Designing a nanobody against a tail assembly chaperone

Target, a tail assembly chaperone or one domain of it: MATKTTTARKPAAKKQPSAAELARREAQSKRDTGAPQPVHVEVMGIALDVDPTDVDDFDAMVAMEQGDYRPMLELLIPDEGEREAALTALREESGKLRYSKVVEFVQSVFQSLRQGN

Starting nanobody, numbered sequentially along its chain: DVQLVESGGGLVQPGGSLRLSCAASGRTFSEYTMGWFRQAPGKEREFVVAIYFSFIFKDAVSLEGRFTISRDNAKNTVYLQINSLRPEDTAVYYCASRRGVLLGGSIRGEDYDYWGQGTLVTVSS

Predicted structure:
Amino acid sequence: MATKTTTARKPAAKKQPSAAELARREAQSKRDTGAPQPVHVEVMGIALDVDPTDVDDFDAMVAMEQGDYRPMLELLIPDEGEREAALTALREESGKLRYSKVVEFVQSVFQSLRQGN
Amino acid sequence: DVQLVESGGGLVQPGGSLRLSCAASGRTFSEYTMGWFRQAPGKEREFVVAIYFSFIFKDAVSLEGRFTISRDNAKNTVYLQINSLRPEDTAVYYCASRRGVLLGGSIRGEDYDYWGQGTLVTVSS
Repeated sequence: MATKTTTARKPAAKKQPSAAELARREAQSKRDTGAPQPVHVEVMGIALDVDPTDVDDFDAMVAMEQGDYRPMLELLIPDEGEREAALTALREESGKLRYSKVVEFVQSVFQSLRQGN
Repeated sequence: DVQLVESGGGLVQPGGSLRLSCAASGRTFSEYTMGWFRQAPGKEREFVVAIYFSFIFKDAVSLEGRFTISRDNAKNTVYLQINSLRPEDTAVYYCASRRGVLLGGSIRGEDYDYWGQGTLVTVSS
């Protein structure tokens, strides 16, 4: 049966790659140089790869400790479109995005990262 | 389990258009990422485009704007409109799905849990 051989990740066409495409290129470059690999995380219906070195950010951590999770969300999900899609996964059917759901998401991501260090 | 059935493939002239459909069975269709992949003879399967709610995920194949994805949640169906067809678009087109959103990984077929049988699109010169 099928195993893990995939080549779905392709370099973008030569013009104006998306932000998501640029992030994929960066992740590929890090693998090619032997840098620490991203950790795959699936939390609350959101699957993403997180580079622990990218989220080790003093200003984002301080903001988060003060209750402002937006800087950390931008580090976890740099592409604005993907970030909005992730927040949609956290919304209620009414469209309401509860603060506690955002906190739960970020805390669960960090809990998953703890096993890697 | 989710079952996916593609339809709408066929023989088409270069420059033409075709609309593929993927009917899904199962519950909570709106919470799934729905993707289209294709595999030309002798080539590896490649990502075309995906949709989660109203968010569309594109890569090299779909960035040129010839491919448009849409969904009809009432019919549990996702569509792929292919315009300005070229001979290199000849392939078996597969519908795939997975619950939730796949950030950065939507283009990887291994992240999709459910797959259709495929529908053949042939673009003749």

All structures and shifts in binding here are computed predictions, unconfirmed by measurement.

1. The predicted call for I to S at position 107 with R to G at 108, both in the binder's CDR3, is a large loss. In the starting design, our first template, I107 rests against target R9 and R108 forms a salt bridge with target D49. The changes remove a hydrophobic side chain and a positive charge together, and no reliable pose emerges. The template stays.

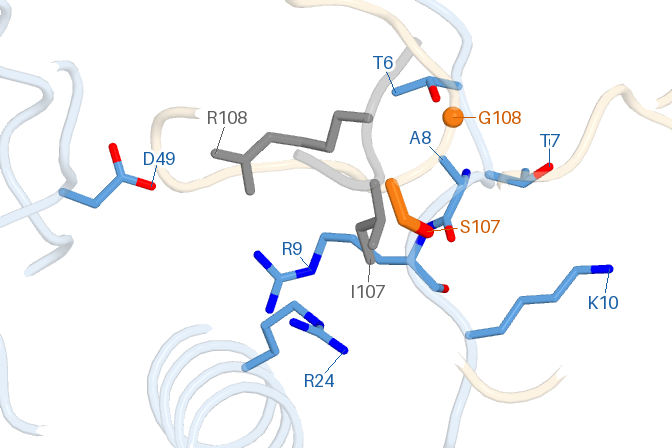
Changes at 107 and 108, overlaid on the template's pose near target R9 and D49, with old side chains gray, new ones orange and target residues blue. Dashes in these pictures mark polar contacts in a single prediction; the discussion ignores those that don't recur across predictions.

2. With F to R at position 55 in CDR2 and V to M at 101 in CDR3, predicted association is strongly disfavored. F55 lies on target helix residues E84, A85 and T88, while V101 touches target I46 and makes backbone hydrogen bonds with G45 and A47. The variant has no dependable pose, and either the charged arginine or the longer methionine could be responsible. Neither is kept.

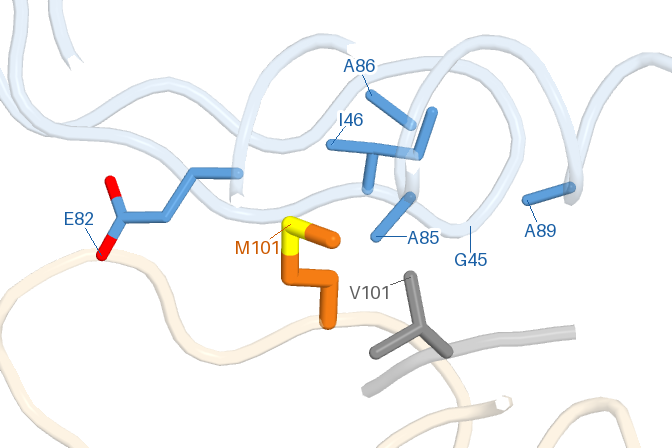
V to M at 101, with target G45, I46, A85 and A86.

3. Y to T at position 52 in CDR2 badly hurts predicted binding. The tyrosine covers A85 and A89 on the target helix, and without it the complex cannot be modelled with confidence. Threonine is probably too short to cover these small nonpolar side chains, so the template keeps Y52.

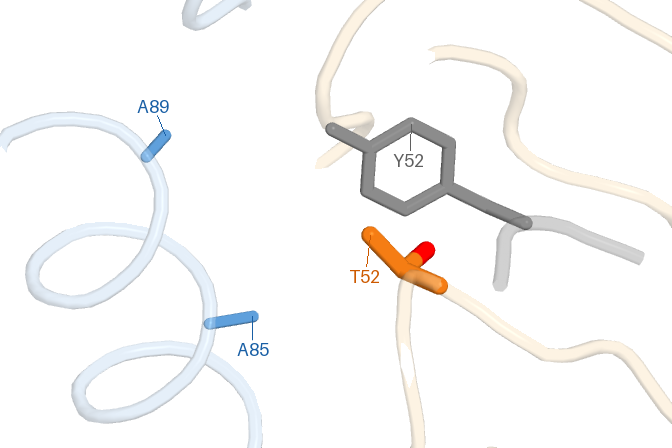
Y to T at 52, beside target A85 and A89.

4. The design with I to S at position 107 and R to W at 108 is predicted to be a much worse binder than the template. No convincing pose is found. Tryptophan offers bulk where glycine offered none, but neither supplies a charge to pair with target D49. Since both designs also carry S107, the cause remains open, and this pair is dropped too.

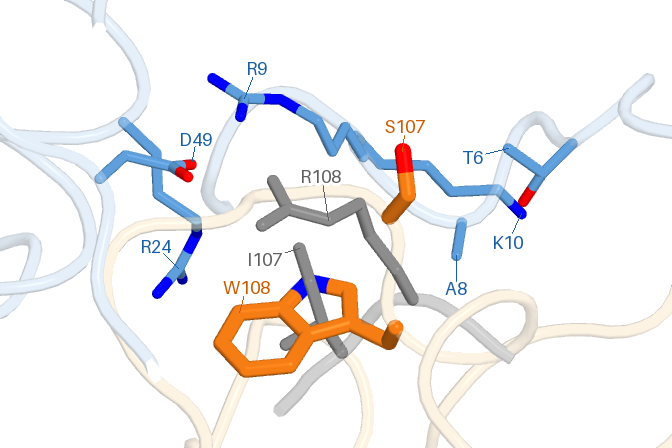
Changes at 107 and 108, overlaid on the template's pose near target R9 and D49.

5. As a result of I to S at position 107 and D to Y at 111 in CDR3, predicted affinity is gained. D111 has no stable contact, whereas Y111 lies against target strand residue H40 and hydrogen-bonds to it. S107 gives up target R9 and only grazes T6 and A8. The pose shifts, bringing binder E44 against target K10. The new tyrosine is a plausible source of the gain, though it is not tested alone. That S107 is acceptable here points to the loss of R108 in designs 1 and 4. This design becomes the template.

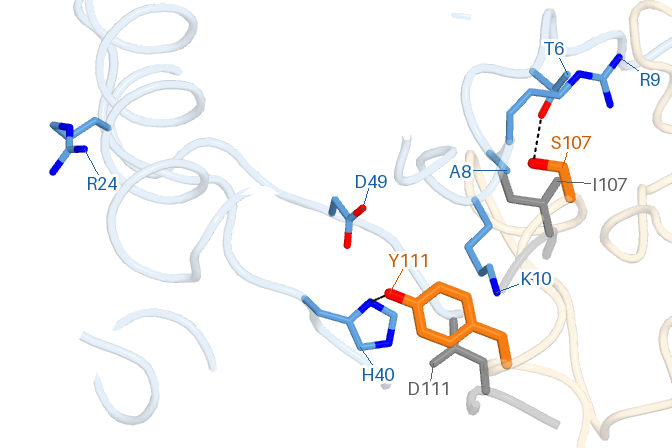
I to S at 107 and D to Y at 111, with target T6, A8, R9 and H40.

6. When Y to P at position 52 and D to Y at 59 are introduced into CDR2, predicted binding is greatly weakened. In the template, Y52 covers target A85 and A89, and D59 touches target T6. The variant yields no trustworthy pose. Losing the aromatic ring may suffice, as in design 3, but proline also constrains the backbone and Y59 adds bulk. Both are discarded.

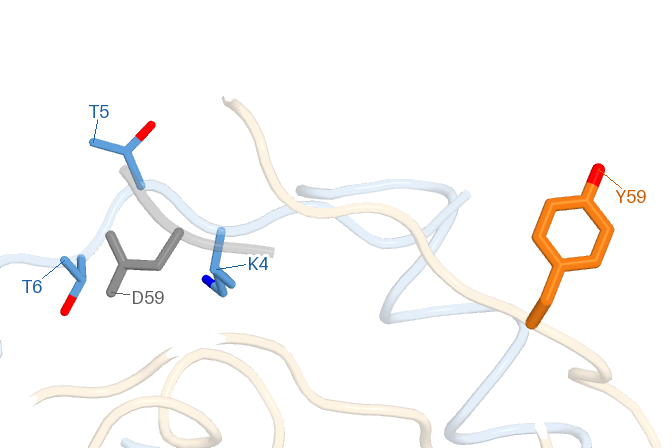
D to Y at 59, overlaid on the template's pose near target K4, T5 and T6.

7. The computed call for S to D at position 54 in CDR2 with G to T at 105 in CDR3 is a gain. Neither original residue holds a steady contact. In a shifted pose, D54 forms a salt bridge with target K4, T105 brushes target D49, and binder E44 leaves K10. Pairing an acid with the lysine-rich start of the target makes chemical sense, but the two changes share the credit. Both enter the template.

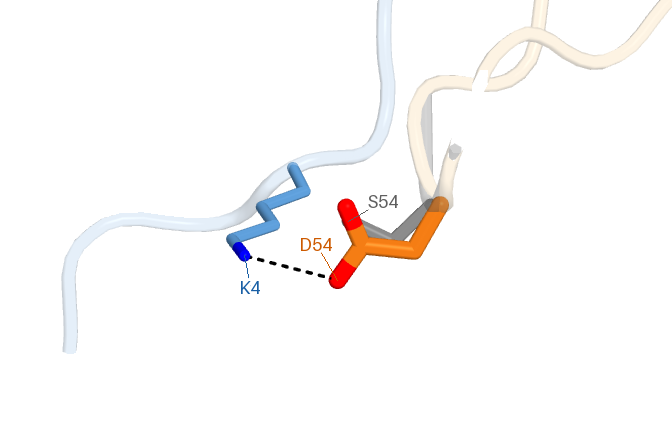
S to D at 54 beside target K4, with the earlier binder overlaid on the new pose.

8. For the binder carrying G to N at position 104 in CDR3, predicted association is favored over the template. Glycine contributes only a backbone hydrogen bond to target E82. Asparagine keeps that bond, lies against target D49 and hydrogen-bonds to its backbone. As the pose adjusts, binder L103 reaches target A86 and T105 settles on L48 and D49. The amide seems to tie the loop more closely to the target strand, and this design is the new template.

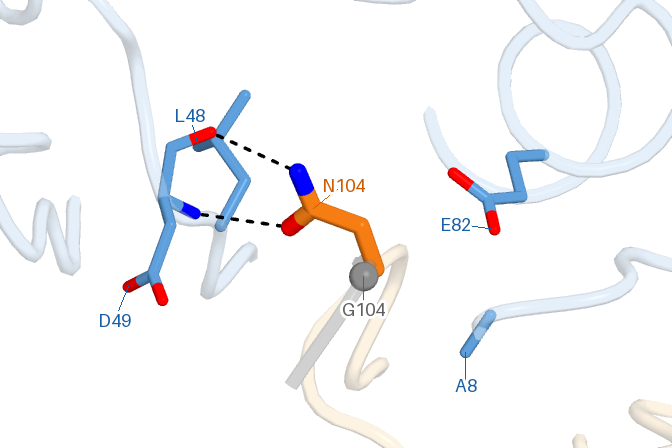
G to N at 104, with target L48, D49 and E82.

9. L to K at position 103 in CDR3 severely hurts predicted binding. The leucine nestles among target I46, L48, I77, E82 and A86, and its backbone hydrogen-bonds with that of A47. With lysine, no credible pose remains. Burying a charge in this mostly hydrophobic site is probably costly, even with E82 nearby. L103 stays.

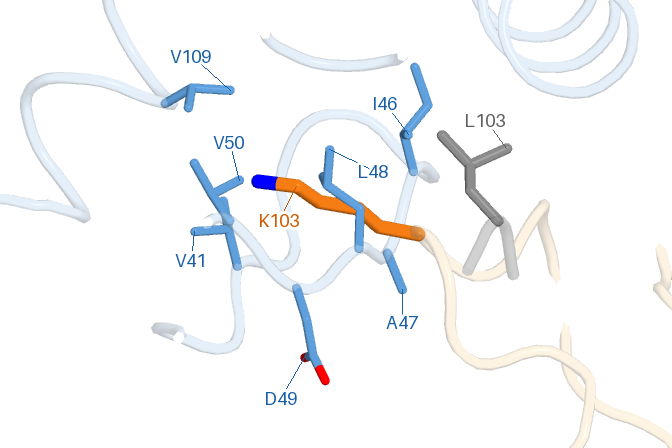
L to K at 103, overlaid on the template's pose near target V41, I46 and L48.

10. The design with Y to R at position 52 and T to V at 105 is expected to bind much worse than the template. Y52 touches target A89, but R52 finds no lasting partner. V105 retains target L48 and D49 and adds A47. The pose moves, with binder F53 gaining target A89 and F55 losing T88. A third failure without the ring at 52 casts suspicion on the arginine, although valine is not cleared. Neither is carried forward.

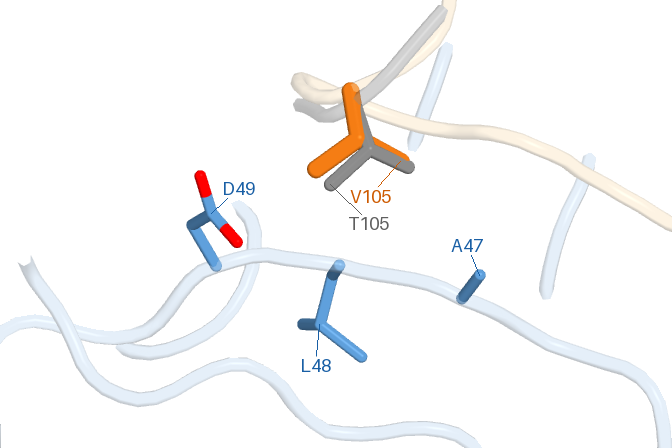
T to V at 105 near target A47, L48 and D49, with the earlier binder overlaid on the new pose.

11. With V to L at position 101, predicted affinity is lost. Leucine preserves the backbone bonds to target G45 and A47 and the contact with I46, and also reaches A85 and A86. However, the pose shifts and binder N104 loses its backbone bond to target E82. A longer side chain may push the loop out of place, which would also fit the methionine of design 2. The template keeps V101.

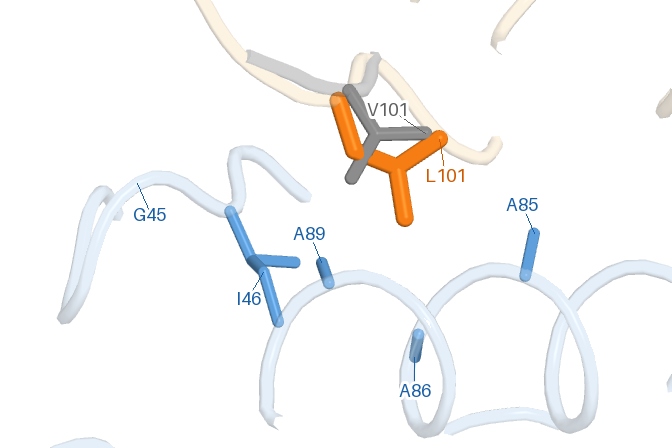
V to L at 101 near target I46, A85 and A86, with the earlier binder overlaid on the new pose.

12. When F to L at position 57 in CDR2 and S to T at 107 are introduced, modelled binding is weakened. F57 rests on target E82, while L57 only skims D79, E82 and A85. Neither residue at 107 makes a steady contact. The shifted pose gives binder K58 a salt bridge to target E82 and T105 a hydrogen bond to the A47 backbone. These additions may not repay the loss of the ring's broad face. The template stands.

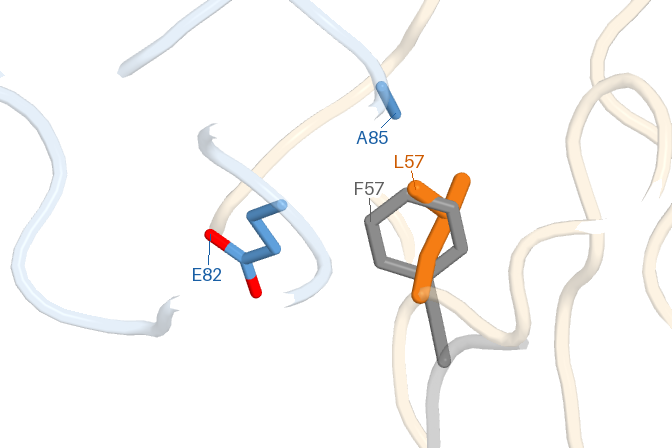
F to L at 57 near target E82 and A85, with the earlier binder overlaid on the new pose.

13. The predicted call for F to Y at position 55 with S to L at 107 is a loss. Y55 keeps target E84, A85 and T88 and adds a hydrogen bond to T88. L107 touches target A20, where serine had no steady partner, and in the shifted pose binder T105 bonds to the target's A47 backbone. The contacts do not explain this result, and both changes are dropped.

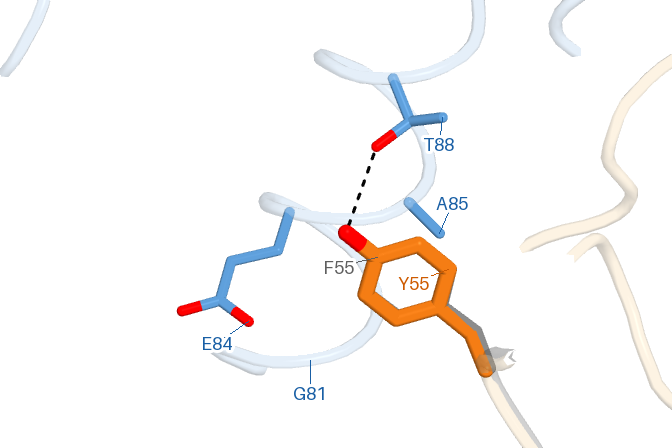
F to Y at 55 near target E84, A85 and T88, with the earlier binder overlaid on the new pose.

14. For the binder carrying Y to F at position 52, predicted association is on par with the template. Both rings lie on target A89, though the pose shifts and binder F57 loses target E82. Together with the threonine, proline and arginine results, this suggests that the ring matters and its hydroxyl is dispensable. The template keeps Y52.

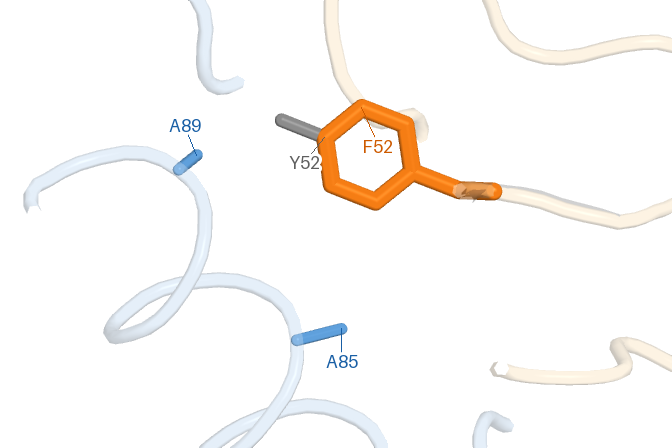
Y to F at 52 near target A85 and A89, with the earlier binder overlaid on the new pose.

15. F to G at position 55 greatly hurts predicted binding. Glycine has no side chain to lay over target E84, A85 and T88, and no reliable pose is obtained. This single change suggests that the phenyl ring is an important anchor on the helix, so F55 stays.

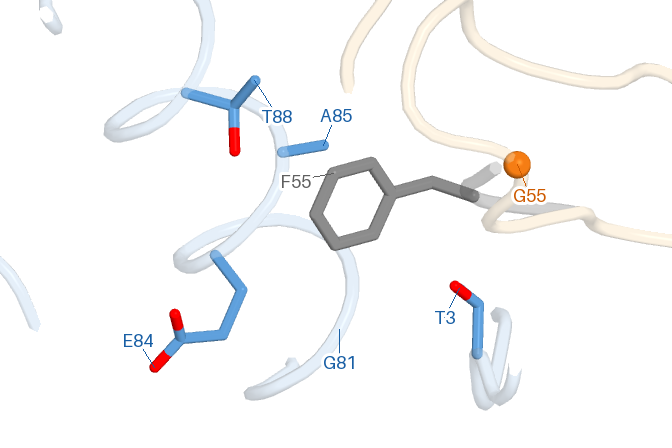
F to G at 55, overlaid on the template's pose near target E84, A85 and T88.

The best is design 8, which has a confidently modelled interface and is predicted to bind far better than the start. It carries D54, N104, T105, S107 and Y111, and its sequence is: DVQLVESGGGLVQPGGSLRLSCAASGRTFSEYTMGWFRQAPGKEREFVVAIYFDFIFKDAVSLEGRFTISRDNAKNTVYLQINSLRPEDTAVYYCASRRGVLLNTSSRGEYYDYWGQGTLVTVSS

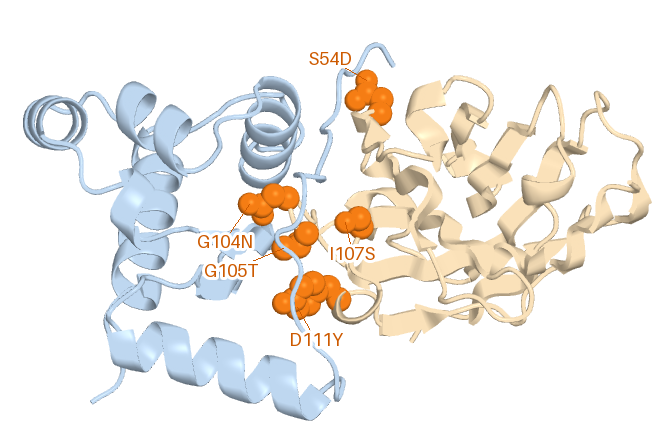
The final complex, with the target pale blue, the binder pale orange and side chains that differ from the start as orange spheres.

Against the target helix, the predictions favor aromatic rings from CDR2: tyrosine or phenylalanine at 52 over A89, and phenylalanine at 55 over E84, A85 and T88. Binder F53 and F57 extend this cover to target T88 and E82.

Along the target strands, they favor CDR3 backbone pairing with G45 and A47, a compact valine at 101, a hydrophobic leucine at 103 and an asparagine at 104 that bonds to the target's D49 backbone. Binder R98 and R108 balance target E42 and D49, though R98 is never varied. Binder Y111 on target H40, T105 on L48 and D49, and D54 each arrive with a second change, so their individual worth is less certain. D54 also ends up against target M1 rather than K4.

The predictions argue against removing the rings at 52 or 55, lengthening 101, placing a charge at 103 and, probably, giving up R108. Extra contacts alone are a poor guide, since several designs add them and are still predicted to bind worse.